# Side-chain replacements in a minibinder against a MarR family regulator

The target was a MarR family winged helix-turn-helix transcriptional regulator from *Streptomyces*.

Target sequence: MQEKAREVVVEIDECVVFALGKAYQRAHGELKRRLRPLGLTVPQYSVLAGLWEQDGRTAAQLRERLVMDSATLTGVLDRLERSGLVVRSSDGRDRRLVRLRLTKAGTALREEVQRTVAELNAELLRLLPSQEAEPLRAALRTIAKGER

Starting minibinder: VVLSARRLSDGNVLAILDDDRTGYQYMAILKGGRVTFYAPEAASDEDRRRYEPLAEEAARRVAREAAQ

Modelled complex:
């Protein structure tokens, strides 16, 4: 009898892709739930975080920083403007460039949103032995970047 | 019009008013006894006048209830 060529099967419980998906769904669901009382969706938070990091970014700079497609960013910006948190302005050097700036309201939310996210991060990482938190972060950054 | 208010972890109070007629959202923050009201730049003066006292009262009510 001829031996069958061995095919490697990755069971669902062993699949990193499914494991990441399950962890993401839980973490994302918790973030969404905590942002809702603050009047924000997760994508809105992402844009605000990008502007709290560096105000006045162009749409292209935000898309690159946040890894967000153009249609999604446009819709999020429209909503943020309706909420009075961000405004579009023309660039002083190149009027064709649109820069995105925080309003006073967008700046006022920074402290509470950052605290909320920090609390969620701490809660998620407490599920792990304390010595595993930074290795986990490093592993996630490596996987997301696709290079060591 | 949907209005909600809640105490934040730092003791401040956040009130949010969503006006589904326009799609605009208004915010009030009560900090140190003072309320700051935020409206979208495009919001009408009429809507600002109408909504500011509602958002402020919601924030102050939450602060009073927490003191009991």
């Amino acid at each position: 009898m001829q031996e069958k060529a061995r095919e490697v099967v990755v069971e669902i419980d062993e699949c990193v892709v499914f494991a990441l998906g399950k962890a993401y769904q839980r973490a994302h669901g918790e973030l969404k739930r905590r942002l809702r009382p603050l009047g924000l969706t997760v994508p809105q938070y992402s844009v605000l975080a990008g502007l709290w990091e560096q105000d006045g970014r162009t749409a292209a700079q935000l898309r690159e920083r946040l890894v967000m497609d153009s249609a999604t960013l446009t819709g999020v910006l429209d909503r943020l403007e309706r909420s009075g948190l961000v405004v579009r302005s023309s660039d002083g050097r190149d009027r064709r460039l649109v820069r995105l700036r925080l309003t006073k309201a967008g700046t006022a939310l920074r402290e509470e949103v950052q605290r909320t996210v920090a609390e969620l991060n701490a809660e998620l990482l407490r599920l792990l032995p304390s010595q595993e938190a930074e290795p986990l972060r490093a592993a996630l950054r490596t996987i997301a970047k696709g290079e060591r | 019009v949907v209005l909600s208010a809640r105490r934040l972890s730092d003791g401040n109070v956040l009130a949010i008013l969503d006006d589904d007629r326009t799609g605009y959202q208004y915010m009030a923050i009560l900090k140190g006894g003072r309320v700051t009201f935020y409206a979208p730049e495009a919001a009408s003066d009429e809507d600002r006048r109408r909504y500011e006292p509602l958002a402020e009262e919601a924030a102050r009510r939450v602060a009073r209830e927490a003191a009991q």

All structures and binding effects described here were computed rather than measured.

## I29F

Predicted affinity increased with I29F, in the binder's third strand. Isoleucine had only grazed target A108, whereas phenylalanine rested against it. Alanine leaves room on a helix surface, which the larger ring probably filled better. This variant became the reference, the design on which further replacements were made and judged.

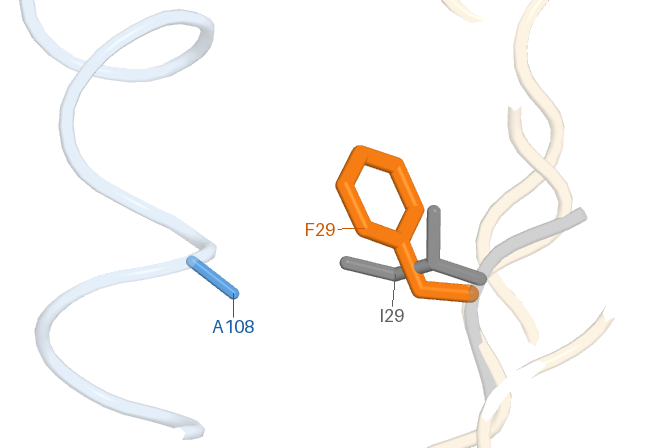
I29F beside target A108, with the old side chain in gray, the new one in orange and the target in blue. Here and below, any dashes link polar atoms that lie close in one sampled model; the text goes by what most predictions agree on, which may be fewer bonds.

## Q25R

Q25R, also in the third strand, was computed to be favorable. Like glutamine, arginine formed a backbone-to-backbone hydrogen bond with target R82 and lay against target S83. Its longer side chain also donated a hydrogen bond to the backbone of target G39, a plausible source of the gain. Elsewhere, binder D10 no longer sat near the like-charged target E111, and binder M27 lost contact with target A105. The reference now carried I29F+Q25R.

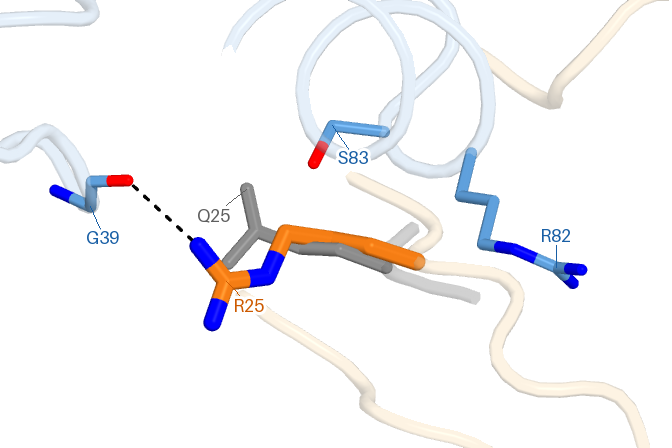
Q25R with target G39, R82 and S83.

## L8M

In the first strand, L8M was predicted to destabilize the complex greatly. Leucine had touched target L38 and E112, but methionine kept only L38, and binder M27 parted from target L109. Branched leucine may have supported this patch better than a flexible chain could. Leucine stayed.

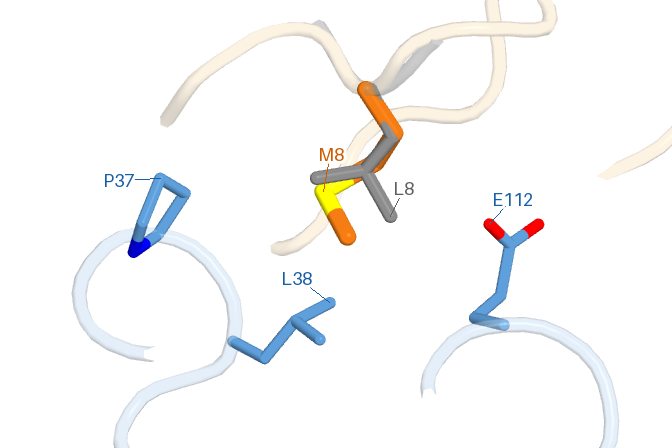
L8M with target P37, L38 and E112.

## S4E

Predicted affinity was essentially unchanged by S4E. Neither serine nor glutamate made a lasting target contact from this first-strand position, and a hydrogen bond between binder S9 and target E112 disappeared at no evident cost. The replacement was not kept.

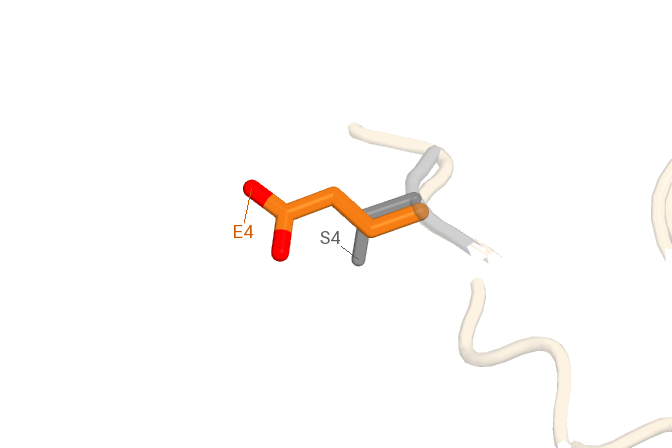
S4E, with no target residue near enough to draw.

## Y24F

Y24F was computed to be about neutral. Either ring leaned on target R82 from the third strand, suggesting that the tyrosine hydroxyl added little. The reference retained tyrosine.

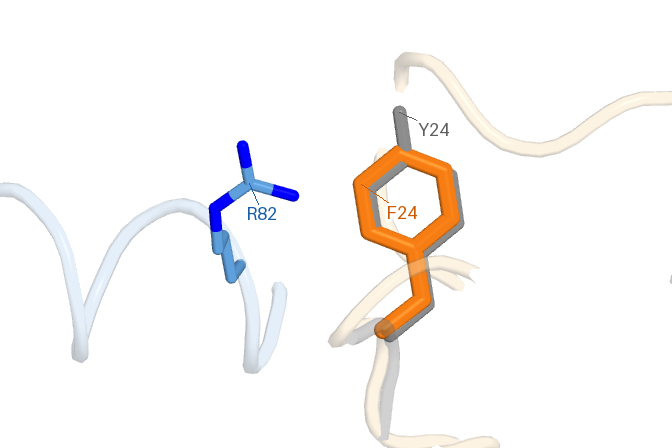
Y24F beside target R82.

## M27I

By the model, the M27I variant was much less likely to bind and was set aside. From the third strand, methionine had nestled against target L85 and L109, while isoleucine only skimmed target S83 and L85. Although also hydrophobic, isoleucine is shorter and branches near the backbone, so it probably lacked the necessary reach.

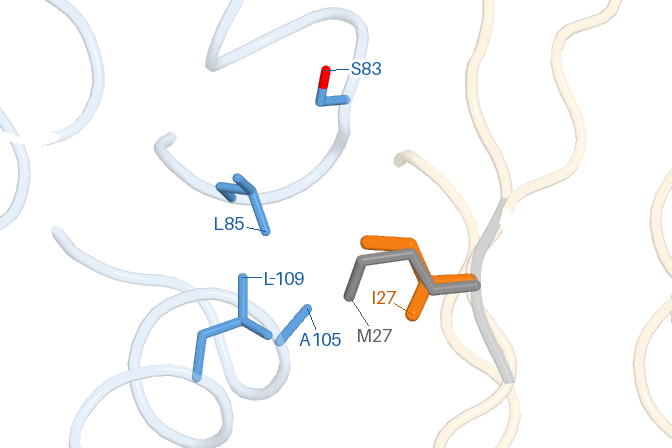
M27I with target S83, L85, A105 and L109.

## V35A

V35A was expected to hurt severely and was not carried forward. Valine, in the fourth strand, had no consistent target contact, yet the alanine variant could not be placed reliably on the target. Interface contacts did not explain this. Valine favors strands and may have supported the binder's own fold.

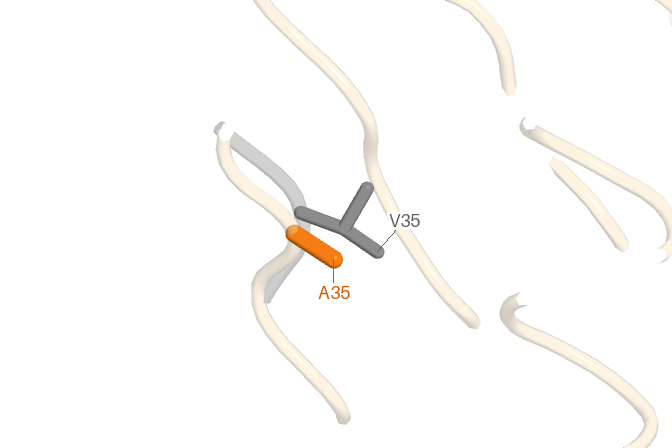
V35A laid onto the reference pose, with no target residue near enough to draw.

## P40E

Predicted affinity decreased sharply with the loop replacement P40E. Proline had fitted against target R82 and G84, and with glutamate no dependable binding arrangement emerged. Losing the ring that restrains the backbone could have loosened the loop. Proline remained.

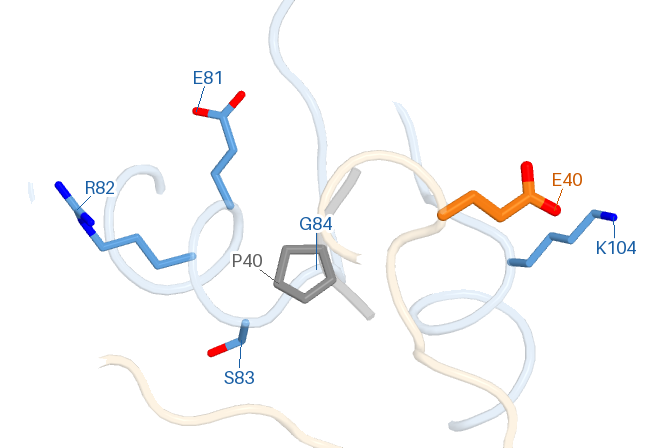
P40E laid onto the reference pose, with target E81, R82, S83, G84 and K104.

## R25K

R25K was computed to be strongly unfavorable. Lysine preserved the backbone pairing with target R82 and the contact with target S83, but lost the hydrogen bond to target G39. Positive charge alone appeared insufficient without the reach and hydrogen-bonding geometry of arginine, which was retained.

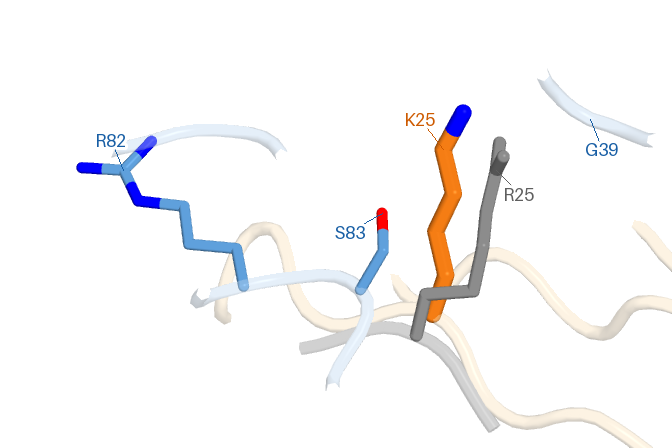
R25K with target G39, R82 and S83.

## R6W

The first-strand replacement R6W was predicted to destabilize the complex markedly and was dropped. Tryptophan still lay against target P37 but lacked arginine's hydrogen bond to that residue's backbone. Binder Y24 also lost contact with target R82. A broad ring seemed a poor substitute for a flexible hydrogen-bond donor.

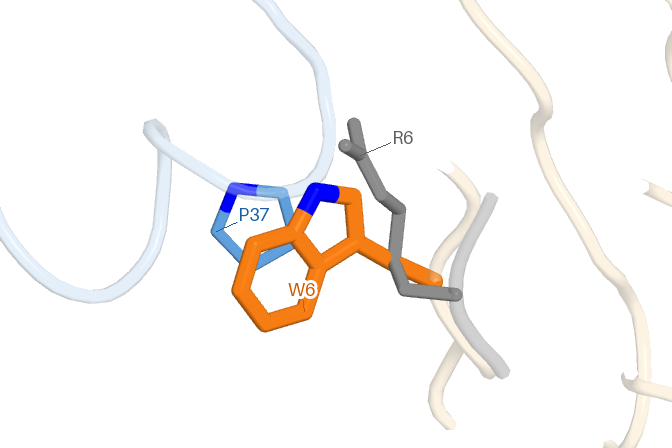
R6W beside target P37.

## P40N

With P40N, the model made binding far less likely. Where proline had met target R82 and G84, asparagine left the binder without a trustworthy placement. Because asparagine is neutral, glutamate's charge was unlikely to be the whole problem at this position. The reference stood.

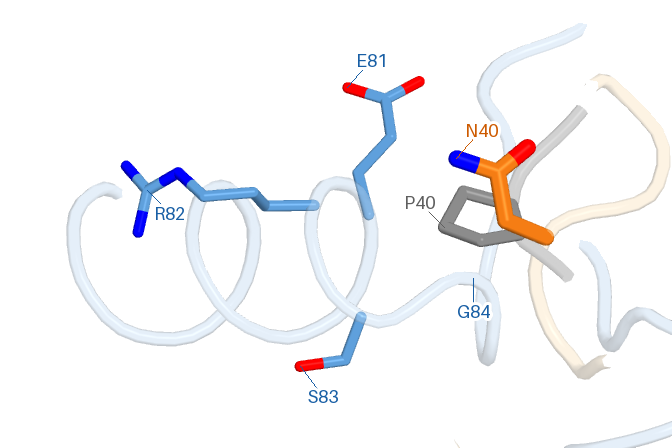
P40N with target E81, R82, S83 and G84.

## P40K

P40K caused a large decrease in predicted affinity and was not kept. Lysine merely brushed target R82 and S83, and the binder shifted. Binder F29 gained contact with target A105 and L109, and binder F37 with target K104. However, binder L8 left target L38, and binder D10 lost its salt bridge to target R115 while moving away from target E112. Acidic, neutral and basic replacements had all fared poorly, pointing to a need for proline's shape and rigidity.

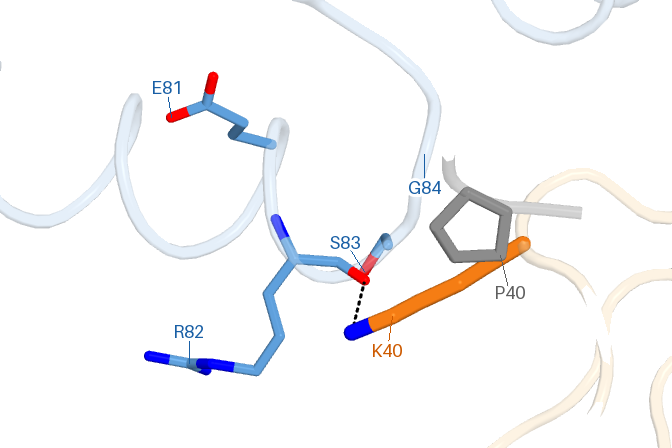
P40K with target E81, R82, S83 and G84.

## F29W

F29W was expected to hurt considerably. In the current reference, phenylalanine touched target A108 only lightly. Tryptophan pressed against target A108 and L109 and hydrogen-bonded to the A108 backbone, but the binder sat in a different pose. The bulkier ring may have won local contacts at the expense of the overall fit, and phenylalanine stayed.

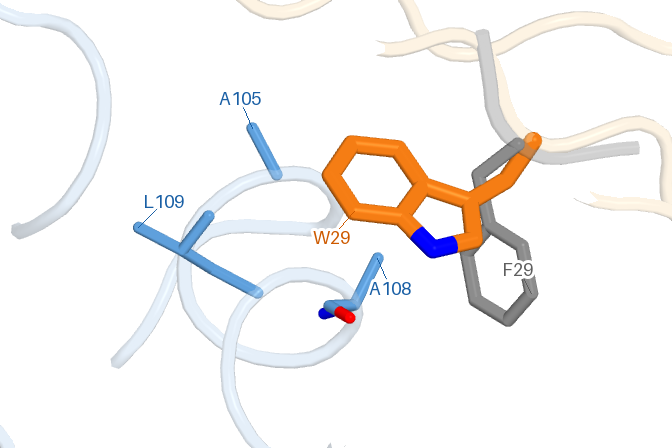
F29W with target A105, A108 and L109, the old binder laid onto the new pose.

## T22I

T22I was computed to be highly unfavorable. This loop threonine had hydrogen-bonded to target R82 through its backbone, whereas the variant's position on the target was uncertain. A backbone contact did not directly explain a side-chain preference, though polar threonine may have helped shape the loop. It was retained.

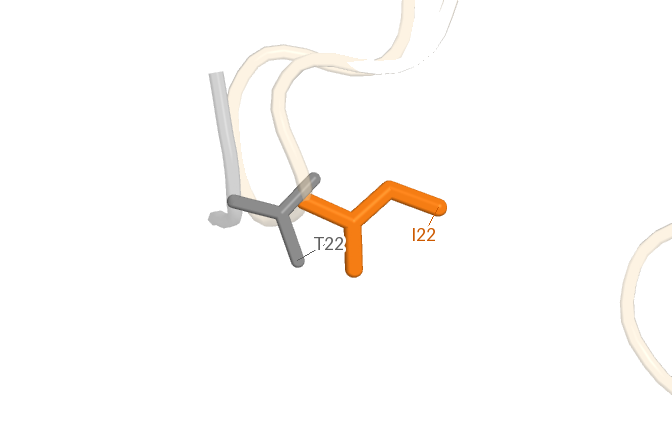
T22I, with no target residue near enough to draw.

## L8Y

Predicted affinity fell steeply with L8Y. Leucine had fitted against target L38 and E112, but tyrosine yielded no reliable complex. Together with L8M, this suggested a site suited to leucine's compact, branched shape. The reference was unchanged.

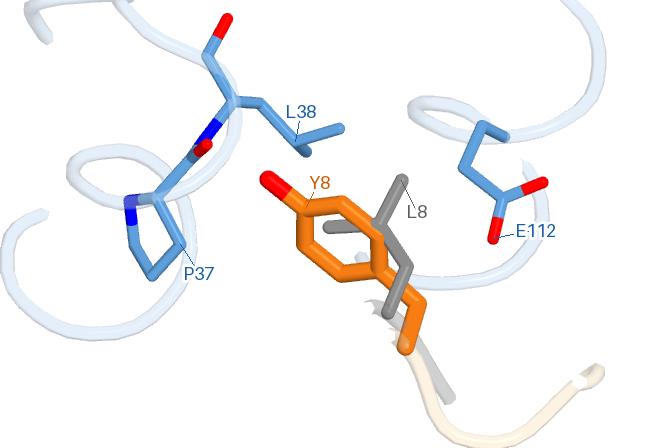
L8Y with target P37, L38 and E112.

## D10S

The loop replacement D10S was predicted to stabilize the complex. Aspartate had formed a salt bridge with target R115 but sat close to the negatively charged target E112. Serine gave up the salt bridge, stayed against R115 and hydrogen-bonded to E112. Relief of the repulsion may have outweighed the lost attraction.

Nearby, target E112 gained a hydrogen bond from binder N12 and contact with binder F29, while losing its bond to binder S9. Binder L8 also reached target P37. The reference became I29F+Q25R+D10S.

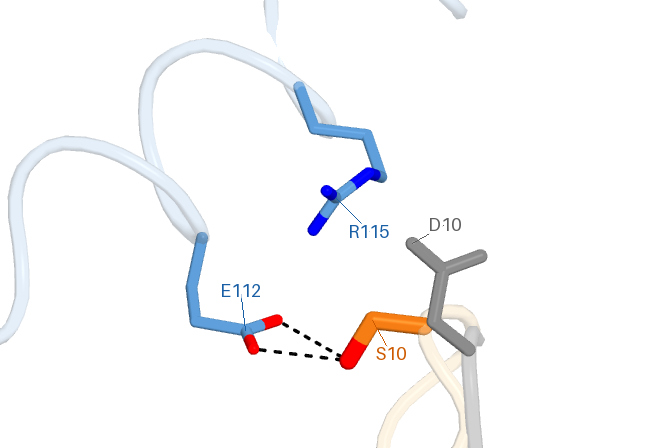
D10S with target E112 and R115.

## S10N

Against the new reference, S10N was computed to be unfavorable. Asparagine kept serine's hydrogen bond to target E112 and its contact with target R115. Binder S9 gained a hydrogen bond to R115, but binder L8 separated from target P37. Small size therefore seemed to matter alongside neutrality, and serine stayed.

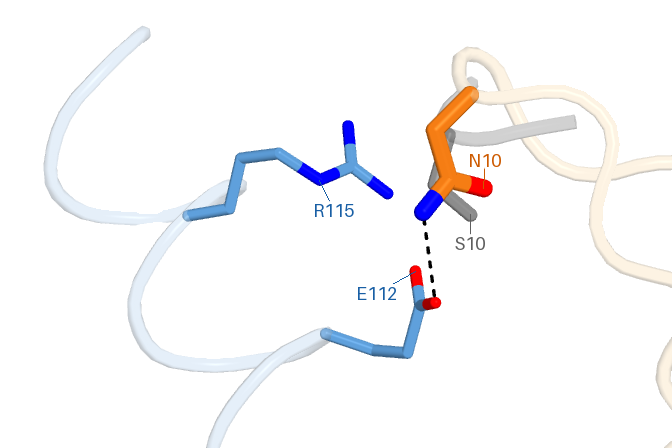
S10N with target E112 and R115.

## I16M

I16M left predicted affinity about where it was and was not adopted. From the second strand, isoleucine had lightly touched target P37, L38 and G39. Methionine settled against G39, and binder R6 regained its hydrogen bond to the target P37 backbone, without a clear net benefit.

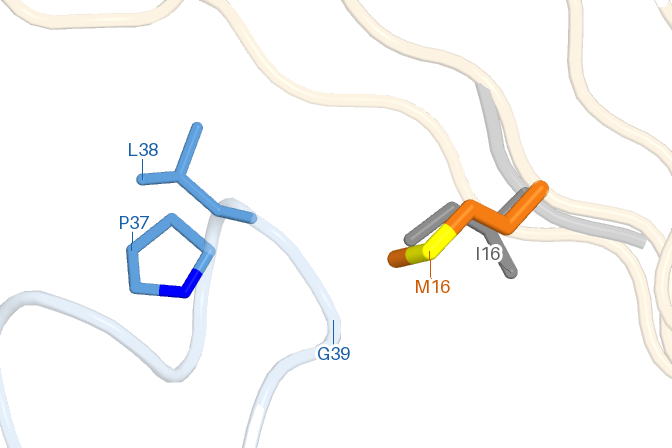
I16M with target P37, L38 and G39.

## R25E

The R25E variant was far less likely to bind, by the model. Glutamate kept the backbone pairing with target R82 and the contact with target S83, adding a hydrogen bond to S83 and a salt bridge to target R79. Like lysine, however, it lacked the bond to target G39, and binder L8 also lost target P37. The new polar contacts apparently could not compensate, so arginine remained.

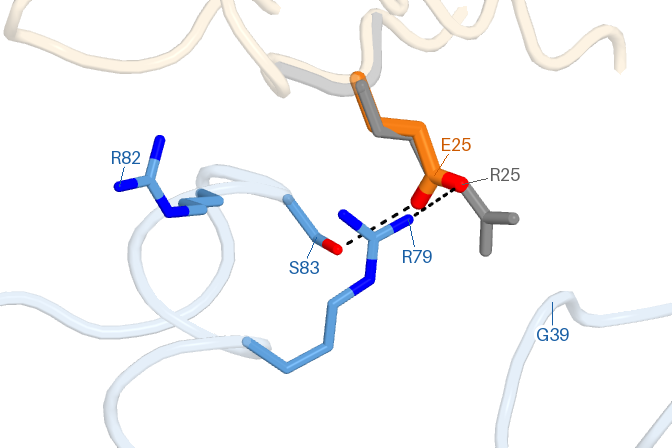
R25E with target G39, R79, R82 and S83.

## I29F+Q25R+D10S

The best design overall carried I29F+Q25R+D10S. Its predicted affinity was far higher than that of the start, and its interface was modelled with confidence.

Final minibinder: VVLSARRLSSGNVLAILDDDRTGYRYMAFLKGGRVTFYAPEAASDEDRRRYEPLAEEAARRVAREAAQ

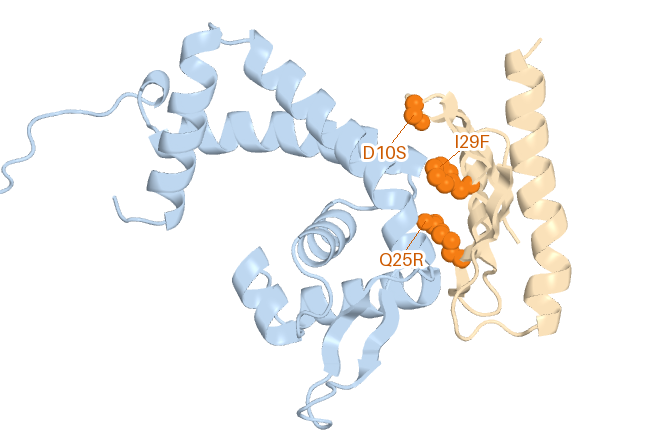
The whole final complex, with the target in pale blue, the binder in pale orange and the side chains that differ from the start as orange spheres.

## What the predictions favored

Around target G39 and R82 to G84, the predictions favored arginine at binder position 25, able to reach the G39 backbone, together with proline at 40 and threonine at 22 in the loops. Near target P37 and L38, they favored arginine at binder position 6 and leucine at 8. Along the target helix bearing A108, L109, E112 and R115, the preferred binder residues were a long, unbranched methionine at 27, phenylalanine at 29 and a small, neutral serine at 10. Binder L14 and Y38 also contacted the target but were never varied, while positions 4, 16 and 24 tolerated the replacements tried.

The predictions argued against an acidic residue at binder position 10, beside target E112, and against bulkier rings at binder positions 6, 8 and 29. They also disfavored trimming binder V35 or replacing binder P40. Even conservative replacements such as L8M, M27I and R25K were computed to be costly, so side-chain shape and reach appeared to matter as much as chemical class.